User: The target is an HPt domain-containing protein from Bacillariophyta: MASAEDVINWDEAMQQCGEDEEFLHELLNDFRGELETQLASIAETIQNPGEAPYHLIMRAAHVVKGAAANLMCGQLRTAAMNLEQTSKQVHEAGGTAAPQDIQAQVQLRYSELQVAVQNYMELLKTLNI

The starting minibinder is: SREELEKMIPVYSKQLEKVEDPALAREYREALEDFARTGDEERIKKVNRKAIYARMKRSAEND

Structure prediction before any mutation:
């Protein structure tokens, strides 16, 4: 289980915000909404694959990775980076025509991202944000 | 305090390095110089908020 510091490095996030806690809370809430949007997009493409499902997953993971890096969310950043890299590999290997074992790796990385998102949401609840 | 000022100058300097827009970088540098001279965080906090929002928006759009 990731520590609270790995979920959000609070000291670094606060320093970045000039110790403006209200501003940090705004950013964290904006990121909550972004996470909901991106995970819903991934879930939809898994359920109803379109033309390039692994490209869509790669792009959604990229958005999460960038936001997590900007907010010092190490667990989310790492999980999103791994999902992005794996989805890119599967897309380049033929997407749904790619070997099943590498497609299964995307499912593993997605589950890790879901855990990181759950940890983030739980931490915000604990902090009453 | 002098201790807080010395702590925060490197922190803001690191954020300045991440500013890609030249006009915003100039605004940030001027605000940081004022902060270093006076210890008053009002201006640098305002510019820092602007810089962070700009960076967040750019990261989301670069998919």
């Amino acid at each position: 289980m990731a520590s609270a510091e790995d979920v959000i490095n609070w000291d670094e996030a606060m320093q970045q915000c000039g110790e403006d806690e209200e501003f940090l809370h705004e950013l964290l809430n904006d990121f909550r909404g972004e996470l909901e949007t991106q995970l819903a997009s991934i879930a939809e493409t898994i359920q109803n694959p379109g033309e390039a499902p692994y490209h869509l997953i790669m792009r959604a993971a990229h958005v999460v990775k960038g936001a997590a890096a900007n907010l010092m969310c190490g667990q989310l950043r790492t999980a999103a980076m791994n999902l992005e890299q794996t989805s890119k590999q599967v897309h380049e290997a033929g997407g749904t025509a790619a070997p099943q074992d590498i497609q299964a790796q995307v499912q593993l990385r997605y589950s890790e991202l879901q855990v990181a998102v759950q940890n983030y949401m739980e931490l915000l609840k604990t902090l009453n944000i | 305090s002098r201790e807080e000022l010395e702590k925060m100058i490197p922190v803001y300097s690191k954020q300045l390095e991440k500013v890609e827009d030249p006009a915003l970088a100039r605004e940030y540098r001027e605000a940081l110089e004022d902060f270093a001279r006076t210890g008053d965080e009002e201006r640098i906090k305002k510019v820092n908020r602007k810089a962070i929002y700009a960076r967040m928006k750019r990261s989301a759009e670069n998919d």

Where do they meet?

Advisor: Binder helices 1 and 3 cover a mostly helical site, where the target's hydrophobic F23, L27 and L71 lie among acidic D20 and E26 and polar Q16 and N70. Helix 1 also reaches the target's loop at G18. All structures and binding effects here are computed, not measured.

User: Binder K45, in helix 3, has no steady target contact. Would K45Y be a gain or a loss for binding?

Advisor: Neither is predicted, so the starting design remains the reference, the best so far. Y45 packs against and hydrogen-bonds to target D20, but binder R49 loses its salt bridge to D20, which may cancel the benefit.

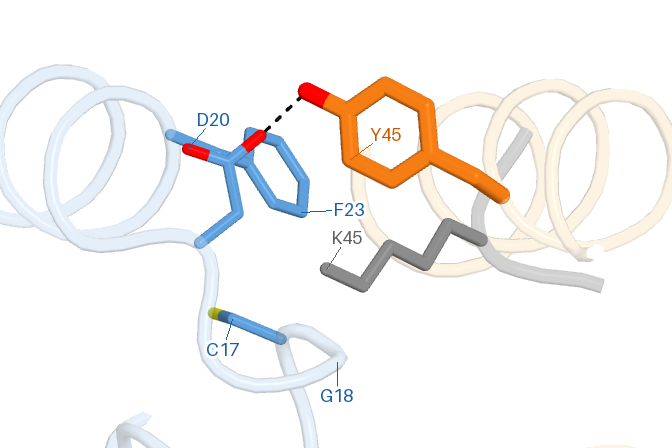
K45Y near target D20 and F23, with the old side chain gray, the new one orange and target residues blue. Dashes in these pictures mark polar contacts in a single prediction; the text counts only contacts that most of the models share.

User: The binder's last residue, D63, rests against target H62. Would D63N bind better or worse?

Advisor: About the same, by prediction. N63 keeps that contact, which apparently needs no negative charge.

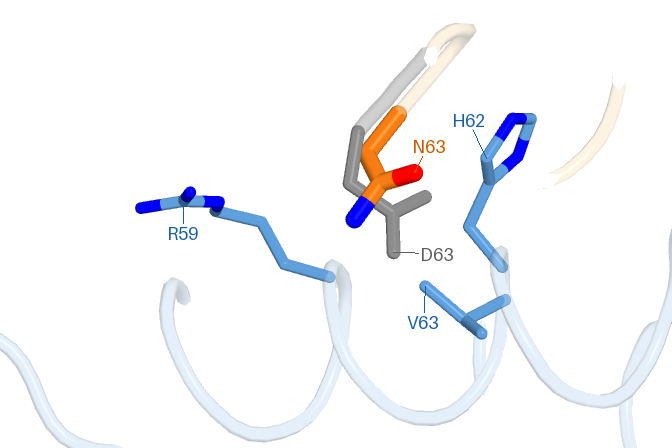
D63N beside target H62.

User: M56, in binder helix 3, packs against target N70 and L71. Would M56E bind less well?

Advisor: Yes, far less well in the prediction, which cannot place the variant reliably. A carboxylate is probably costly to bury beside the target's leucine.

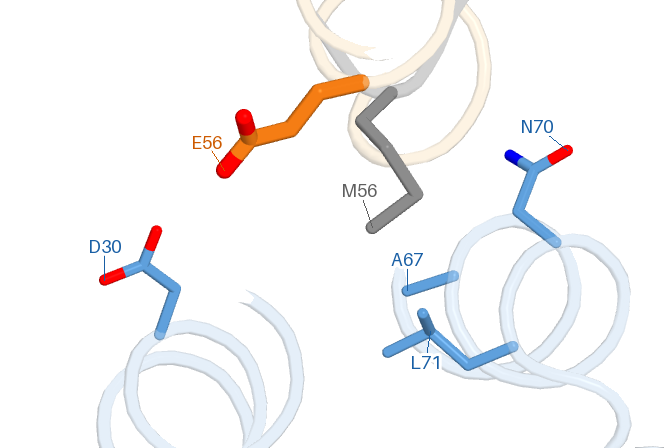
M56E laid onto the earlier pose, near target D30, N70 and L71.

User: Binder K18, in helix 1, has no regular partner on the target. How does K18I compare?

Advisor: It probably matches the reference. I18 finds no partner either, and binder Y53 loses its hydrogen bond to target E26 at no evident cost.

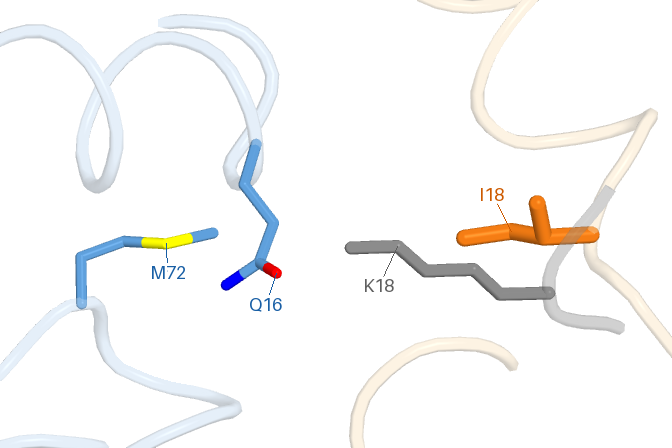
K18I with target Q16 and M72.

User: R55, in binder helix 3, hydrogen-bonds to target Q16 and N70. Is R55G a gain or a loss?

Advisor: A predicted loss. G55 only grazes target N70, though binder Y53 gains a hydrogen bond to target D30. Losing arginine's bonds probably hurts, and glycine may also loosen the helix.

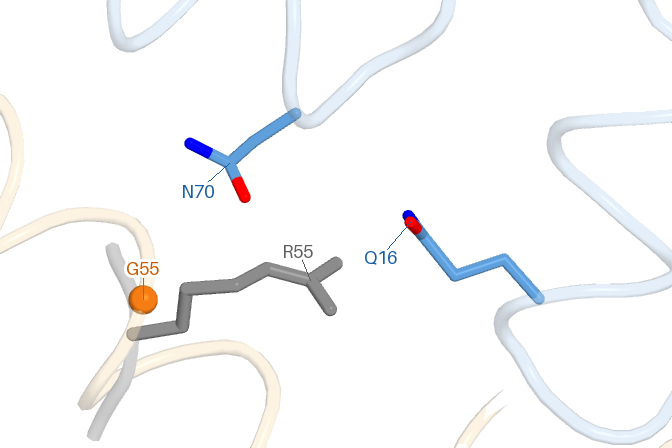
R55G beside target Q16 and N70.

User: R49, in binder helix 3, forms salt bridges with target D20 and E26 and lies against F23. Would R49L bind better or worse?

Advisor: Far worse, by prediction, with no dependable pose. Leucine is hydrophobic but cannot pair with either acid, which likely explains the drop.

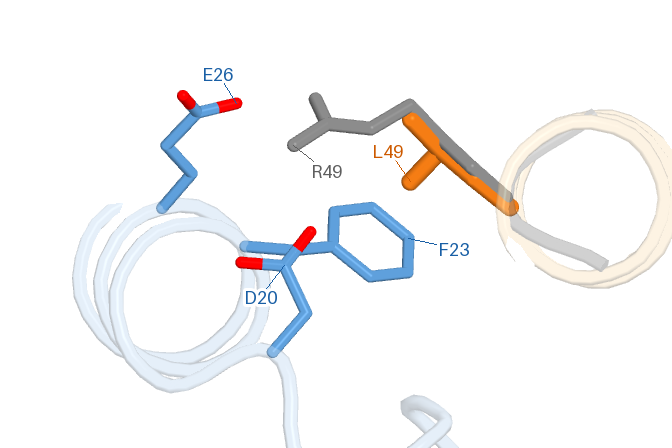
R49L overlaid on the earlier pose, with target D20, F23 and E26.

User: Binder N62, in the terminal loop, just brushes target H62. Would N62D bind less well?

Advisor: No, it is expected to bind about as well. D62 has no steady contact, suggesting the original touch matters little.

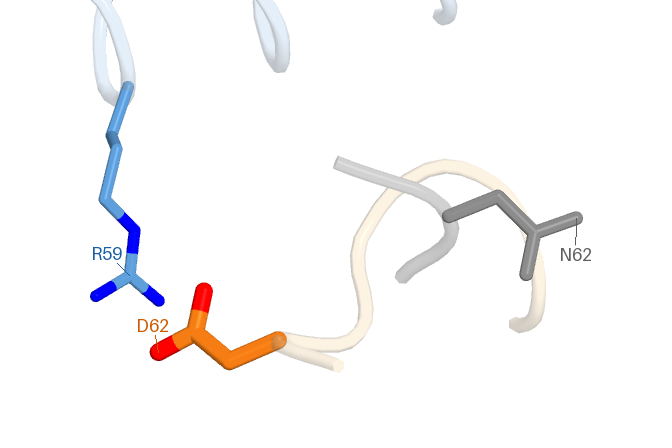
N62D near target R59, with the old binder laid onto the new pose.

User: N48, in binder helix 3, hydrogen-bonds to the backbone of target Q16. Evaluate N48Y.

Advisor: It probably underperforms the reference, and its placement is uncertain. A bulky ring may not fit where a small amide reaches the target's backbone.

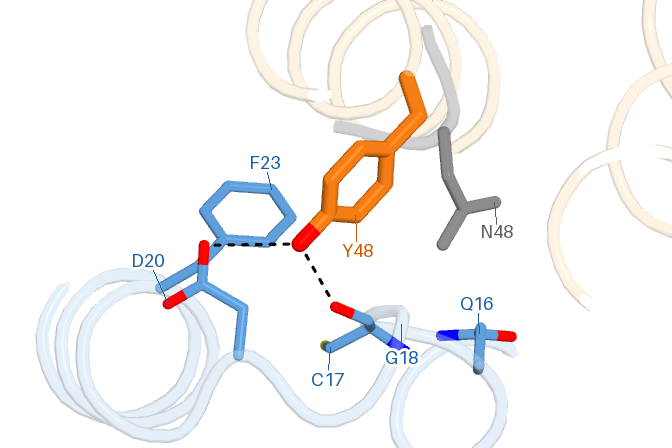
N48Y near target Q16, C17 and G18.

User: Back at binder R49, with its bridges to target D20 and E26, would R49W be a gain or a loss?

Advisor: A large predicted loss, with no trustworthy pose. Tryptophan could in principle stack on target F23, but that seems no substitute for positive charge.

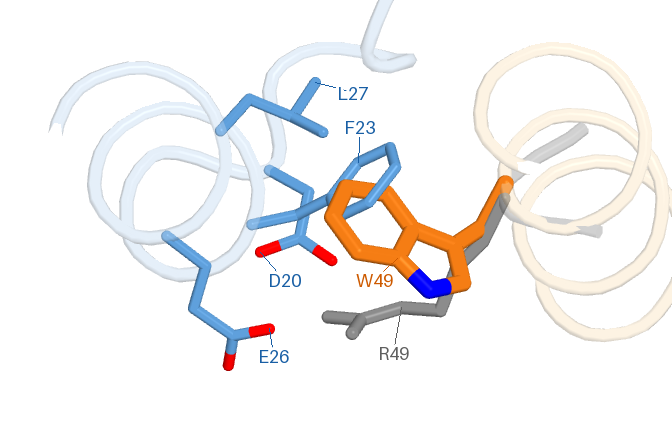
R49W laid onto the earlier pose, among target D20, F23 and E26.

User: I52, in binder helix 3, sits against target Q16 and F23. Would I52V bind better or worse?

Advisor: Far better, by prediction, and it becomes the reference. V52 keeps target F23 but leaves Q16. Binder V11 shifts from target Q15 to G18 and E19, while binder Q15 trades packing on target Q16 for a hydrogen bond to the backbone of target Q15. Binder Y53 loses its bond to target E26. Trimming the side chain may let helix 1 settle more favorably.

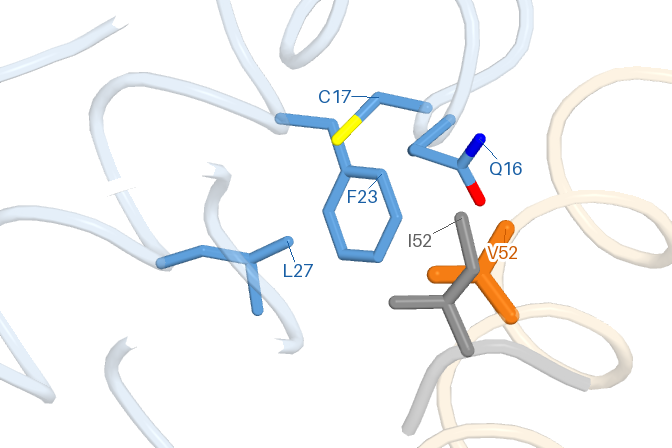
I52V among target Q16, C17, F23 and L27.

User: S59, in binder helix 3, now only skims target N70. Would S59Q bind less well?

Advisor: No, about as well in the model, so the swap is not kept. Q59 stays marginal to target N70, and binder V52 picks up target C17 without clear benefit.

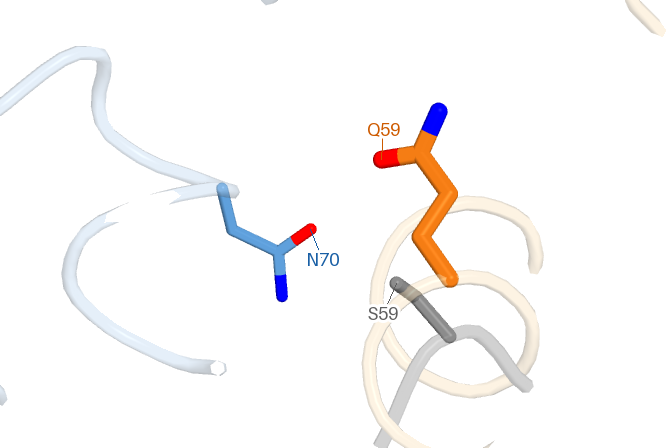
S59Q beside target N70.

User: Binder R49 still pairs with target D20 and E26. How does R49E fare?

Advisor: It probably falls far below the reference. E49 still touches target F23 but sits near D20, where like charges likely repel. Binder N48 also loses its backbone partner, now target C17, and helix 1 contacts rearrange.

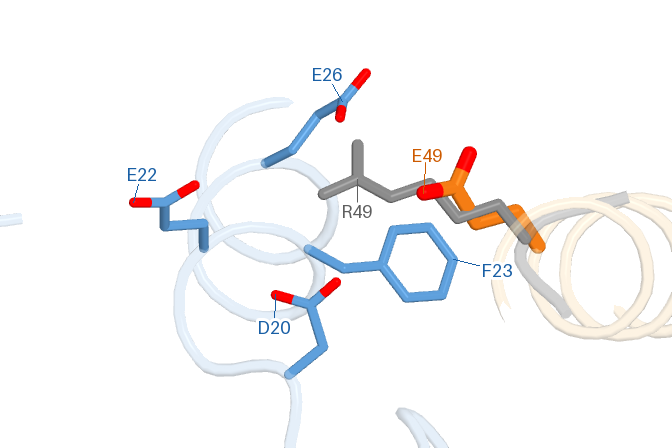
R49E among target D20, E22, F23 and E26.

User: Binder E20 lies in a loop, without lasting target contact. Is E20K a gain or a loss?

Advisor: A predicted loss. K20 makes no lasting contact either. Binder M8 replaces V11 against target G18 and E19, and binder Q15 leaves G18, but the contacts do not explain how this swap causes that.

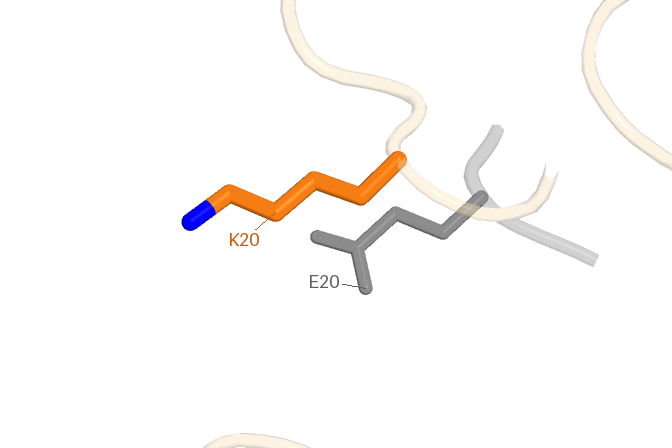
E20K, with no target residue close enough to draw.

User: Binder Q15, in helix 1, bonds to the backbone of target Q15 and touches G18. Would Q15R bind better or worse?

Advisor: Far worse, as computed. R15 lies against target Q16 and G18 without that hydrogen bond. Binder R55 loses its bond to the backbone of target Q16, and the backbone of binder M56 loses its bond to target N70. The longer side chain may disturb the seating of both helices.

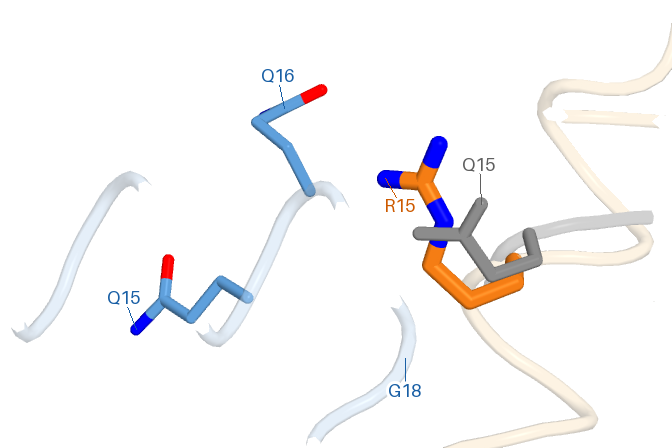
Binder Q15R beside target Q15, Q16 and G18.

User: Besides its salt bridges, binder R49 touches target F23. Would R49F bind less well?

Advisor: Yes, it is predicted to bind far less well, with no reliable pose. As in the other trials here, losing the positive charge is the likely cause.

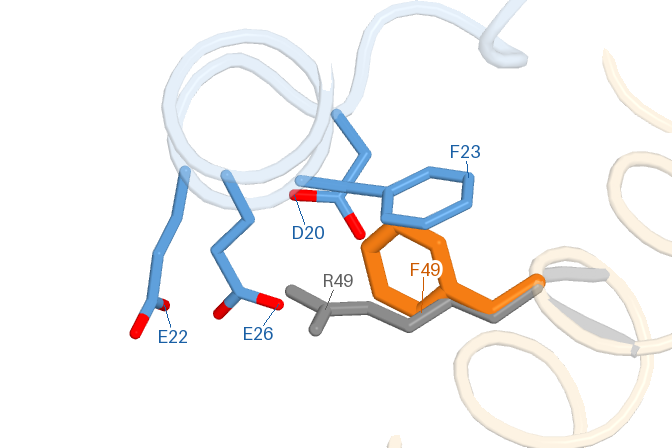
R49F overlaid on the earlier pose, near target D20, F23 and E26.

User: Y53, in binder helix 3, packs against target F23 and L27. Evaluate Y53R.

Advisor: It probably outperforms the reference, and takes its place. R53 keeps both contacts and adds salt bridges to target E26 and D30, while binder R49 gains one to target E22. Arginine seems to suit both surfaces, its stem covering the hydrophobic patch and its tip reaching the acids.

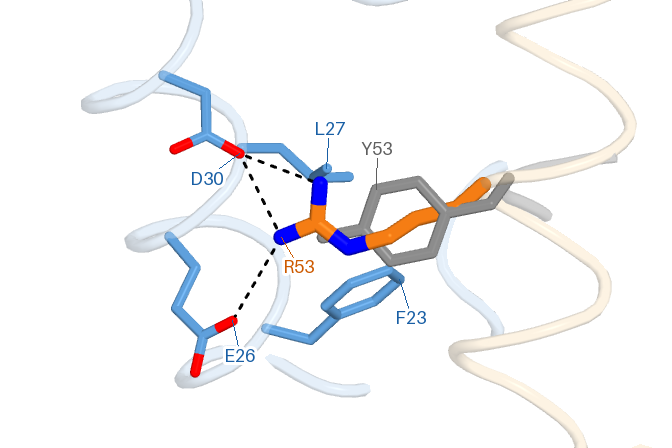
Y53R with target F23, E26, L27 and D30.

User: Binder K45 now grazes target D20. Would K45R be a gain or a loss?

Advisor: Neither, by prediction, so K45 stays. R45 rests against target D20 without a salt bridge, apparently adding little.

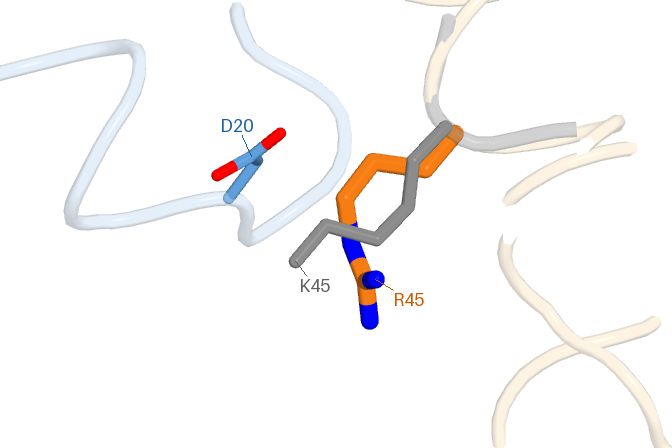
K45R beside target D20.

User: Binder R53 covers target F23 and L27 and pairs with E26 and D30. Would R53E bind better or worse?

Advisor: Far worse, in the prediction. E53 retains only target F23, and binder helix 1 shifts its contacts around target G18. The reversed charge probably turns attraction into repulsion.

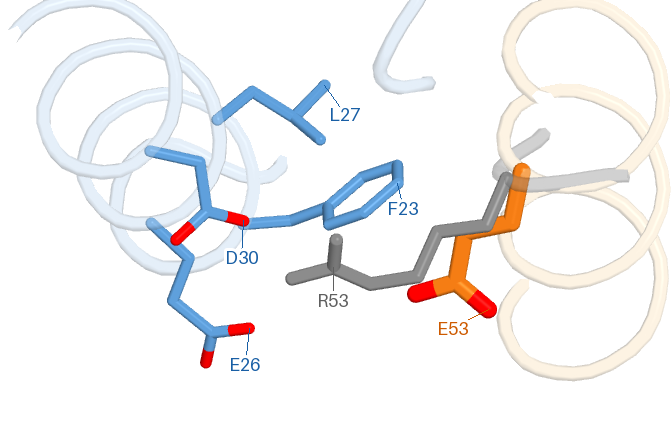
R53E with target F23, E26, L27 and D30.

User: Which design is best overall?

Advisor: The one carrying I52V and Y53R, which has a confidently modelled interface and is predicted to bind far better than the start: SREELEKMIPVYSKQLEKVEDPALAREYREALEDFARTGDEERIKKVNRKAVRARMKRSAEND

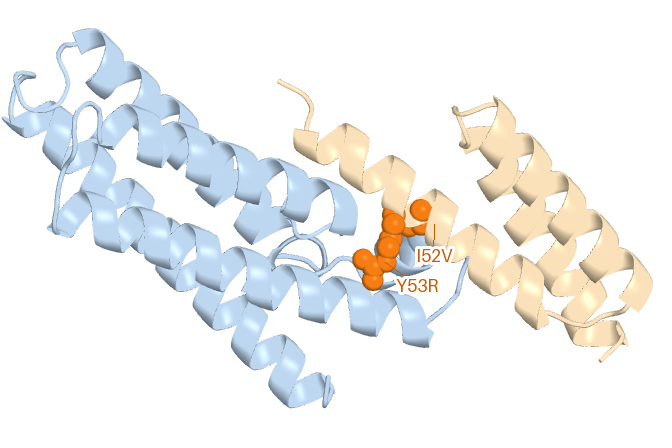
The final complex, with the target pale blue, the binder pale orange and the changed side chains, V52 and R53, as orange spheres.

User: What does this target want from a binder?

Advisor: The predictions favor arginines at binder positions 49 and 53, which lie against target F23 and together reach the acids D20, E22, E26 and D30. They prefer valine to isoleucine at binder position 52, and hydrophobic methionine to glutamate at 56, against target L27, N70 and L71. Binder Q15, N48 and R55 supply hydrogen bonds to the target's backbone from Q15 to C17, while binder V11 covers the neighboring loop.

They disfavor acids at binder positions 49, 53 and 56, hydrophobic replacements at 49, the bulkier swaps tried at 15 and 48, glycine at 55 and, for unclear reasons, lysine at 20. The swaps tried at peripheral binder positions 18, 45, 59, 62 and 63 make little predicted difference.